A binder for this site on the Paenibacillus ribosomal 5S rRNA E-loop-binding protein Ctc/L25/TL5 faces mixed chemistry: strands bearing nonpolar side chains, bordered by loops that carry both acidic and basic groups. Covering such a surface means displacing water from greasy and charged groups alike. The starting design is a helical minibinder of 84 residues. None of the binders here has been made or assayed; structures and binding effects are all computed.

Target sequence: MMQHFQAVTRNSENRGALRQLRKEGRLPCVLLHKGTSVNLHLDEKKFSMWVRDTTSSQLELSFDGADSITATVKEIQRHPVTNDIVHADLLRM

Starting design: NHDSPKVRKLKKEMAKDLRKAQKKFAKSKEKAAKEARKLIEKYLKKMDLPPSERNFIRMLKKALKDNPGQVNEIIDMLIESLES

The predicted pose of the binder on its target:
């Protein structure tokens, strides 16, 4: 059973906006498909706990709870001092 | 890919229309997003798609409404999905 995440698309690559998202407990992510990308965010704590505990790289992303898509974790970026996850690249399956 | 000939033709037409919308509304992301959402509604009614593909296109339609700053990126992702 794949882990499910509520995802919200986001506008900005702005450094201040990303910092604010992280303060709100949201993990900035990018959804990738065939050379294209869309920015989103999801619950940071849930994602971090899942990454530690998972036997799979596959997850479900839903937007407003109704329609879901499957993605896989392609890459994770971590803070060099704290080792906290600060960004994730997700690949559409 | 198990698209029927009808679905393949409709996807090609949809991608063409989406590119036209990007050109026509190059200076207004709001208008481009509105047109792209209309195109998604139009073509989804005509195409018999697998649920996973339908869900992905619906997710992109919602993203066009919720994220006006990424309209062109979202349309690009939709076009790539239609052409693959």
């Amino acid at each position: 059973m794949m882990q499910h995440f509520q995802a919200v698309t986001r506008n900005s690559e702005n450094r201040g906006a990303l910092r604010q998202l992280r303060k709100e407990g949201r993990l900035p992510c990018v959804l990738l498909h065939k050379g294209t990308s869309v920015n989103l965010h999801l619950d940071e704590k849930k994602f971090s706990m899942w990454v530690r505990d998972t036997t799979s790289s596959q997850l479900e992303l839903s937007f407003d709870g109704a329609d879901s898509i499957t993605a896989t974790v392609k890459e994770i970026q971590r803070h060099p001092v704290t080792n906290d996850i600060v960004h994730a690249d997700l690949l559409r399956m | 890919n198990h698209d029927s000939p009808k679905v393949r033709k409709l996807k090609k037409e949809m991608a063409k229309d989406l590119r036209k919308a990007q050109k026509k509304f190059a200076k207004s992301k709001e208008k481009a997003a509105k047109e792209a959402r209309k195109l998604i509604e139009k073509y989804l009614k005509k195409m018999d798609l697998p649920p996973s593909e339908r869900n992905f296109i619906r997710m992109l339609k919602k993203a066009l409404k919720d994220n006006p700053g990424q309209v062109n990126e979202i349309i690009d992702m939709l076009i790539e999905s239609l052409e693959s």

Each design is compared with the working design, the best so far, which at first is the starting sequence.

The first substitution is N67Q, in a binder loop. N67 lies against target T9, R10 and N11 and hydrogen-bonds to the R10 backbone. With N67Q, predicted binding comes out far weaker than for the working design. No reliable bound arrangement emerges, so there are no new contacts to read. Glutamine keeps the amide, but its extra methylene probably carries that group past its backbone partner. N67 stays.

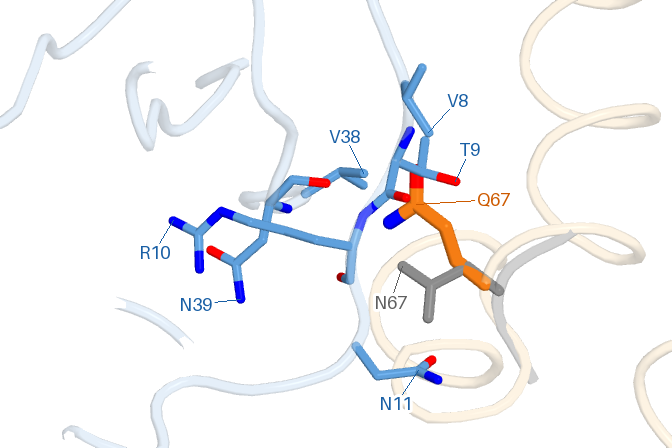
N67Q laid onto the earlier design's pose near target T9, R10 and N11, with the old side chain gray, the new one orange and target residues blue. In every panel, a dashed line is a polar contact in that particular model; the text counts only contacts that most of the models share.

M77Y alters binder helix 4, where methionine lies across target strand residues L31, L32, H33, T36, S37 and V38. By prediction, the M77Y variant should bind the target much less tightly than the working design. Its placement on the target is uncertain. A flexible methionine can follow the contours of a strand surface, which a broad, rigid ring probably cannot do here. The substitution is dropped.

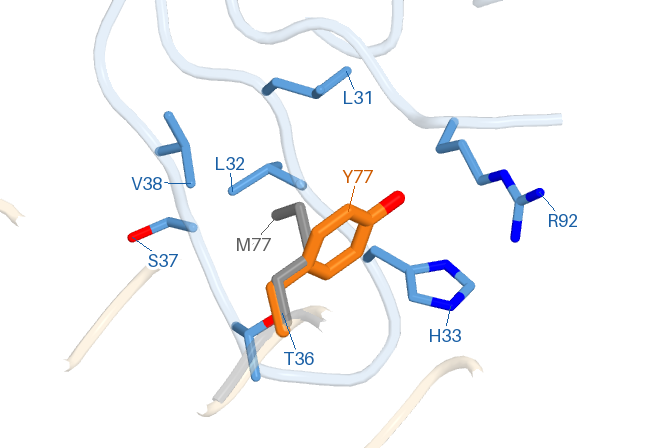
M77Y laid onto the earlier design's pose, with target L31, H33, T36 and V38.

F56E puts an acid in binder helix 3, replacing a ring that rests on target I69 and R92. Incorporating F56E is predicted to reduce affinity sharply. The complex has no dependable geometry. Although glutamate could in principle pair with R92, it likely makes a poor cover for nonpolar I69. F56 is retained.

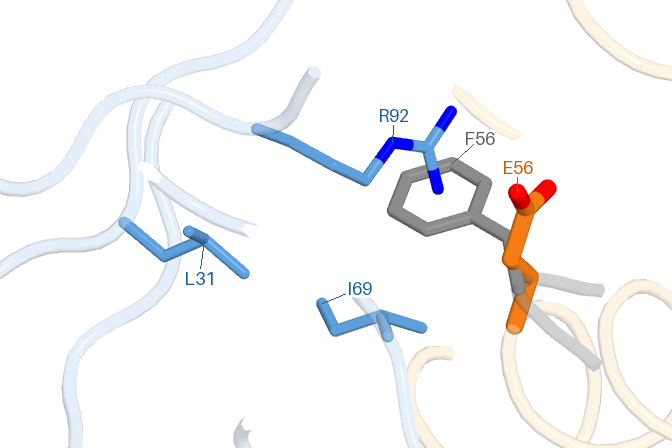
F56E beside target L31, I69 and R92.

I74Q changes a helix 4 residue of the binder that touches target V38. In the calculation, I74Q seems to diminish affinity greatly, and the binder finds no convincing position. Isoleucine against valine is a simple hydrophobic contact, and an amide there may lose water without gaining a hydrogen-bond partner. The working design keeps I74.

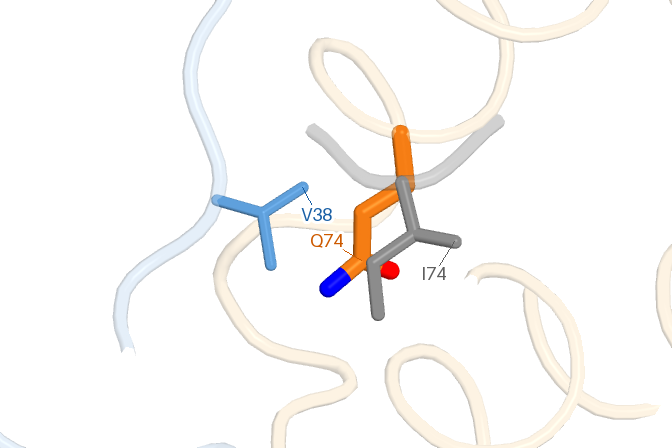
I74Q next to target V38.

M77R offers a long, positively charged side chain in place of the methionine spanning target L31 to H33 and T36 to V38. With M77R, the binder may well bind the target far less avidly, according to the prediction. No trustworthy contacts can be assigned. Arginine is flexible, but its bulky, charged tip is presumably costly to bury among leucine and valine. M77 remains.

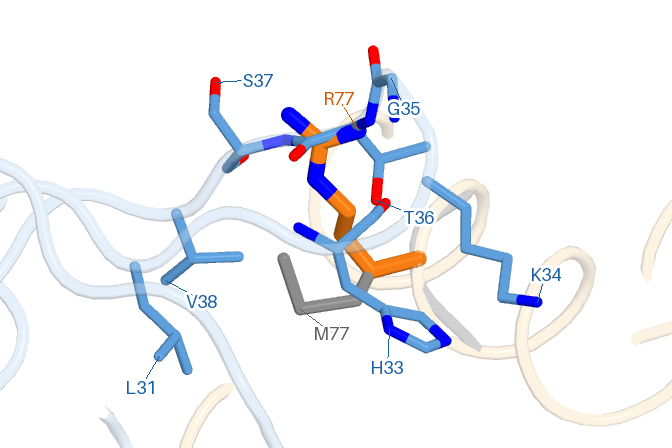
M77R laid onto the earlier design's pose, with target L31, H33, K34 and V38.

A63T enlarges a binder helix 3 residue that only grazes target T9. The computed effect of A63T on binding, judged against the working design, is a large reduction. The bound structure is unresolved, and alanine's slight contact does not explain so large a loss. Space may be tight, or the branched threonine may sit poorly in the helix. Alanine stays.

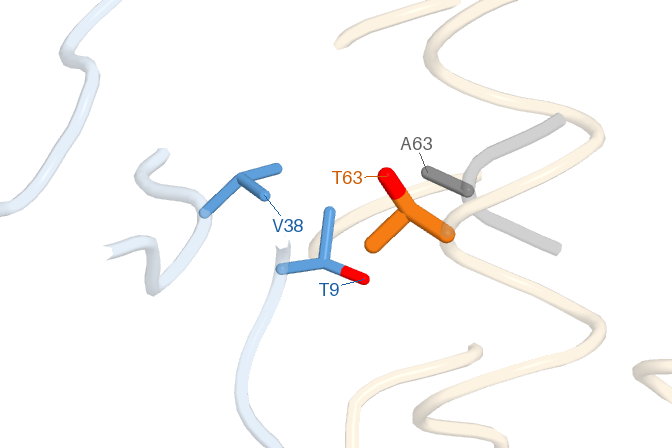
A63T with target T9 and V38.

N55L replaces the binder helix 3 asparagine that hydrogen-bonds to the backbone of target S68. With N55L, modelled binding comes out far weaker than for the working design, with no well-defined complex. Leucine is similar in size but has no polar group, so it may be ill suited to lie beside exposed backbone. It is not carried forward.

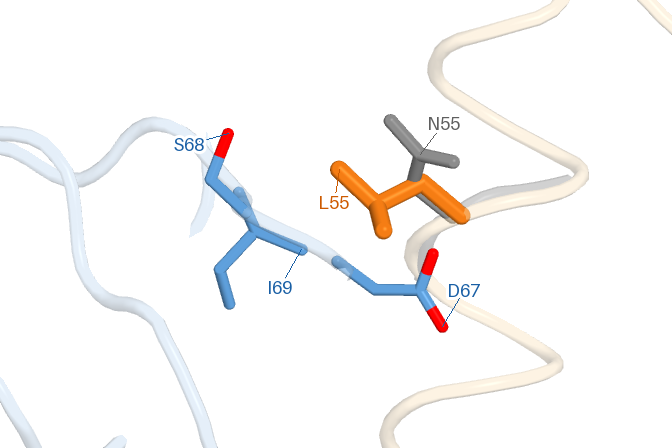
N55L laid onto the earlier design's pose near target D67, S68 and I69.

N55V exchanges the same partner of target S68 for a shorter, branched side chain. The N55V variant is expected to bind the target much less tightly than the working design. Its docking is likewise uncertain. Leucine and valine differ in shape but share a lack of polarity, which suggests that this position prefers a polar residue. N55 is kept.

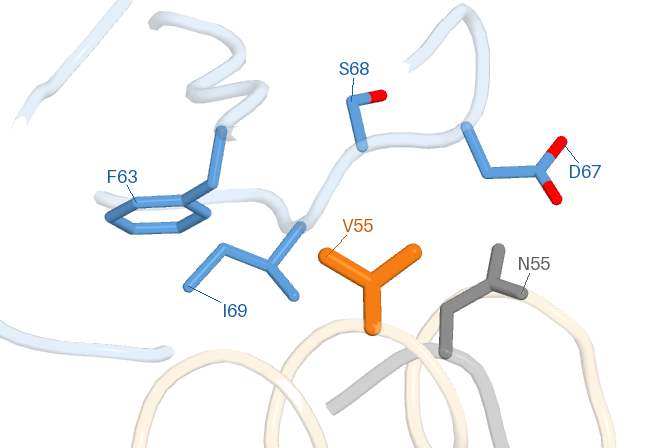
N55V among target F63, D67, S68 and I69.

F56Y adds a hydroxyl to the binder ring that meets target I69 and R92. Incorporating F56Y is computed to reduce affinity steeply, leaving no credible bound structure. Together with F56E, this suggests that the spot tolerates polar oxygen poorly; the tip of the ring may also have no room to spare. Phenylalanine stays.

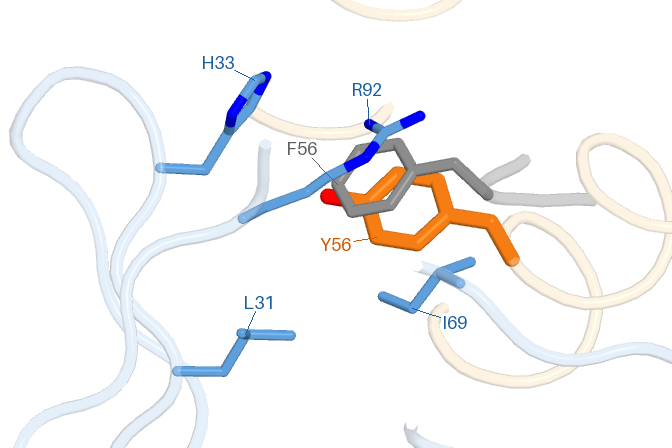
F56Y with target L31, H33, I69 and R92.

K62F is in binder helix 3, where lysine lies along target F63 and D64 and forms a salt bridge with D64. K62F seems to diminish predicted affinity severely. The phenylalanine cannot be placed with any assurance. The substitution removes a charge and sets a bulky ring by an acidic loop, and this design alone cannot separate those possible costs. It is set aside.

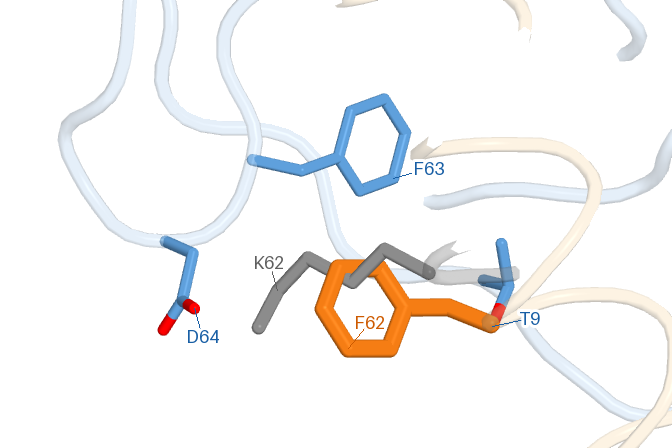
K62F beside target T9, F63 and D64.

E53D shortens an acidic residue of binder helix 3 that is only just in contact with target R92. With E53D, the modelled binder may well bind the target more avidly. D53 forms a salt bridge with R92. The charge is unchanged, so the gain probably comes from geometry, with the shorter, less mobile side chain holding its carboxylate where the arginine can reach it. E53D enters the working design.

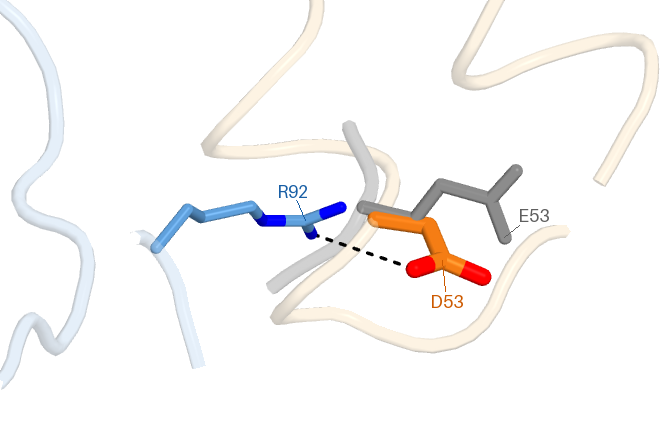
E53D and target R92.

M59F changes a binder helix 3 methionine that, in the E53D background, touches target F63 and I69. The predicted effect of M59F on binding, judged against the working design, is an improvement. F59 keeps those neighbours and also reaches target L31, so the ring likely fills this nonpolar patch more completely.

Nearby contacts shift as well. Binder R58 now meets target F63, and binder A63 moves from F63 to T9. Binder N67 rests against target N11 but loses a hydrogen bond to T9, while the backbone of binder G69 loses its bond to N11. The working design becomes E53D+M59F.

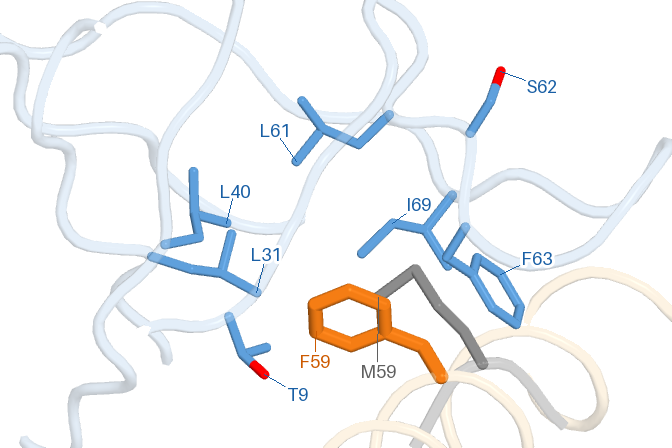
M59F among target L31, L61, F63 and I69.

E80A removes a binder helix 4 glutamate that lies against target K34 without forming a salt bridge. With E80A, computed binding comes out stronger than for the working design. A80 merely brushes target K34 and T36, which does not account for the gain. Alanine may steady the helix or let the binder settle differently.

Elsewhere, binder F59 adds contact with target L61 and S62, and binder R58 shifts from target F63 to D67. Binder A63 leaves target T9, and binder N55 loses its hydrogen bond to target S68, so that bond alone is unlikely to explain the results for N55L and N55V. The working design is now E53D+M59F+E80A.

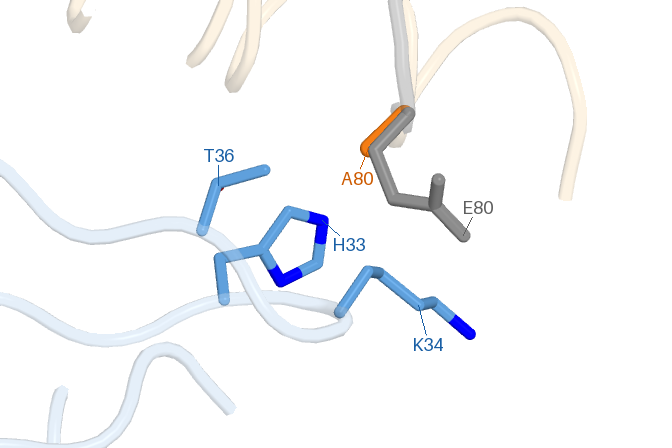
E80A near target H33, K34 and T36.

M77S puts a small polar residue in place of the binder methionine, which still covers target L31 to H33 and T36 to V38. The M77S variant should, by calculation, bind the target less tightly than the working design. S77 hydrogen-bonds to target T36 but gives up the broad packing, and binder F59 slips off target L61 and S62 toward T9. The new bond apparently cannot repay the lost nonpolar coverage, even with binder N55 bonded to target S68 again. M77 is retained.

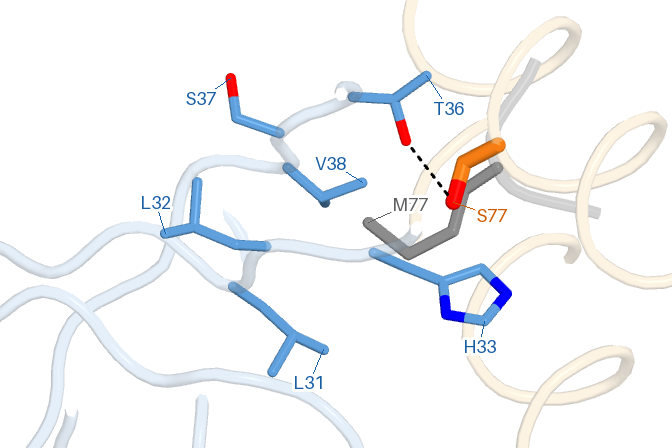
M77S against target L31, L32, H33, T36, S37 and V38.

M77T replaces the same strand-covering methionine with a residue bearing both a hydroxyl and a methyl group. With M77T, the prediction is that the binder may well bind the target less avidly. T77 hydrogen-bonds to target T36 and touches H33 and V38, but falls short of L31 and L32. Binder F59 again loses target L61 and S62. Taken together, the substitutions at 77 point to a need for length, flexibility and nonpolar character at once. The working design is unchanged.

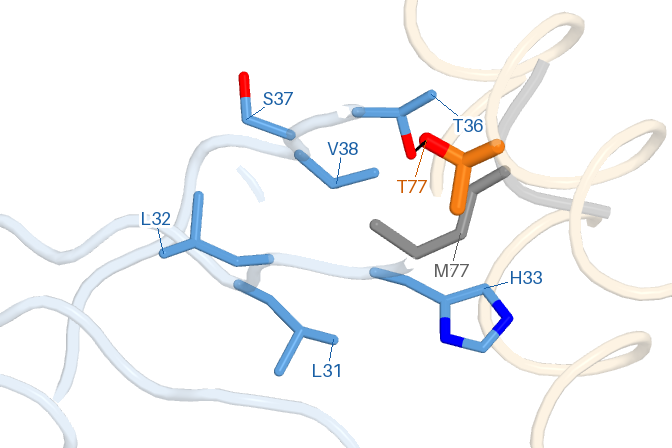
M77T against target L31, L32, H33, T36, S37 and V38.

K62A truncates the binder lysine, whose salt bridge in the current working design is with target D67. The modelled effect of K62A on binding is an improvement over that design. A62 sits against target D64, while binder Q70 loses its hydrogen bond to the backbone of target R10. An exposed salt bridge often yields little net energy, and alanine favors a helix and may fit more easily beside this loop. Bulk thus looks a likelier problem for K62F than lost charge, although the backgrounds differ. K62A is carried forward.

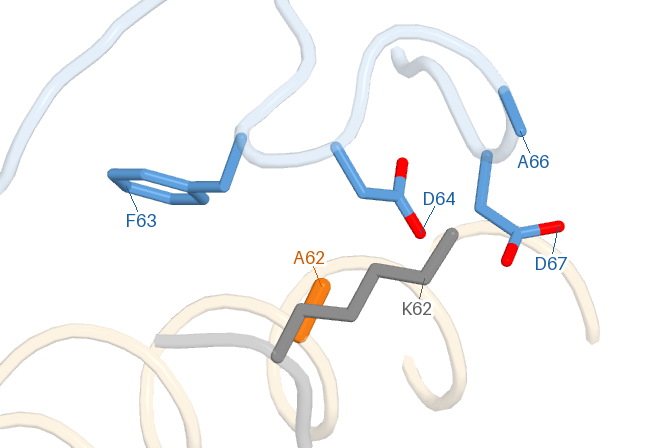
K62A beside target F63, D64, A66 and D67.

A63E introduces an acid where the binder's alanine now rests on target F63. Incorporating A63E is predicted to reduce affinity drastically, and no reliable complex results. Glutamate would probably crowd the site and press a charge against an aromatic ring. As with A63T, a larger and more polar residue appears not to fit. A63 stays.

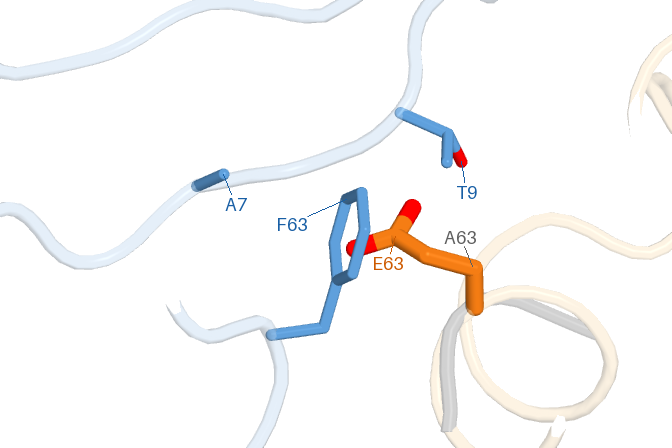
A63E laid onto the earlier design's pose, with target A7, T9 and F63.

The best design overall is E53D+M59F+K62A+E80A. It is predicted to bind far better than the starting design, and its interface is modelled with confidence.

Final design: NHDSPKVRKLKKEMAKDLRKAQKKFAKSKEKAAKEARKLIEKYLKKMDLPPSDRNFIRFLKAALKDNPGQVNEIIDMLIASLES

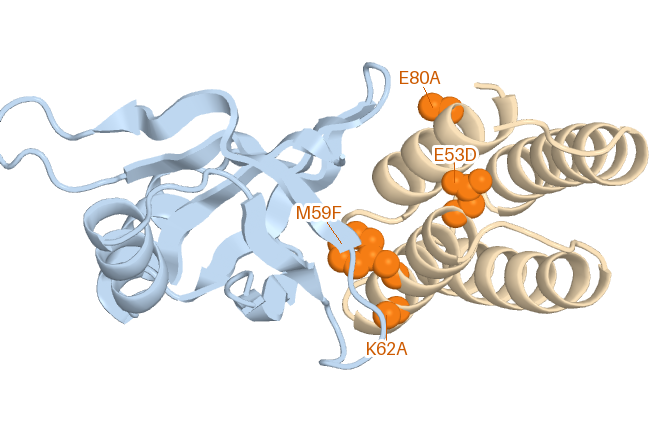
The whole final complex, with the target pale blue, the binder pale orange and the side chains that differ from the start as orange spheres.

The predictions favor a nonpolar centre built from binder helices 3 and 4. Phenylalanine at 59 covers target L31, L61, S62, F63 and I69, and phenylalanine at 56 meets target H33, I69 and R92. Isoleucine at 74 sits on target V38, while methionine at 77 stretches over the neighbouring strands. Polar or charged replacements at binder positions 56, 74 and 77 are best avoided, even when they offer a hydrogen bond. Where helix 3 passes target F63 and D64, small residues are favored: alanine at both 62 and 63, with no aromatic ring at 62 and no threonine or glutamate at 63. Alanine is also preferred to glutamate at 80, despite the nearby target K34.

At the rim, the predictions favor short polar side chains on the binder: aspartate over glutamate at 53, asparagine over leucine or valine at 55, and asparagine over glutamine at 67. Their partners shift between designs. In the final complex, binder S52 hydrogen-bonds to target R92 and the D53 salt bridge is no longer evident, while binder D66 and N67 bond to target T9 and binder Q70 to the backbone of target N39. Individual polar links appear exchangeable, so the favored binder keeps its rim polar without giving up nonpolar packing to gain any one of them.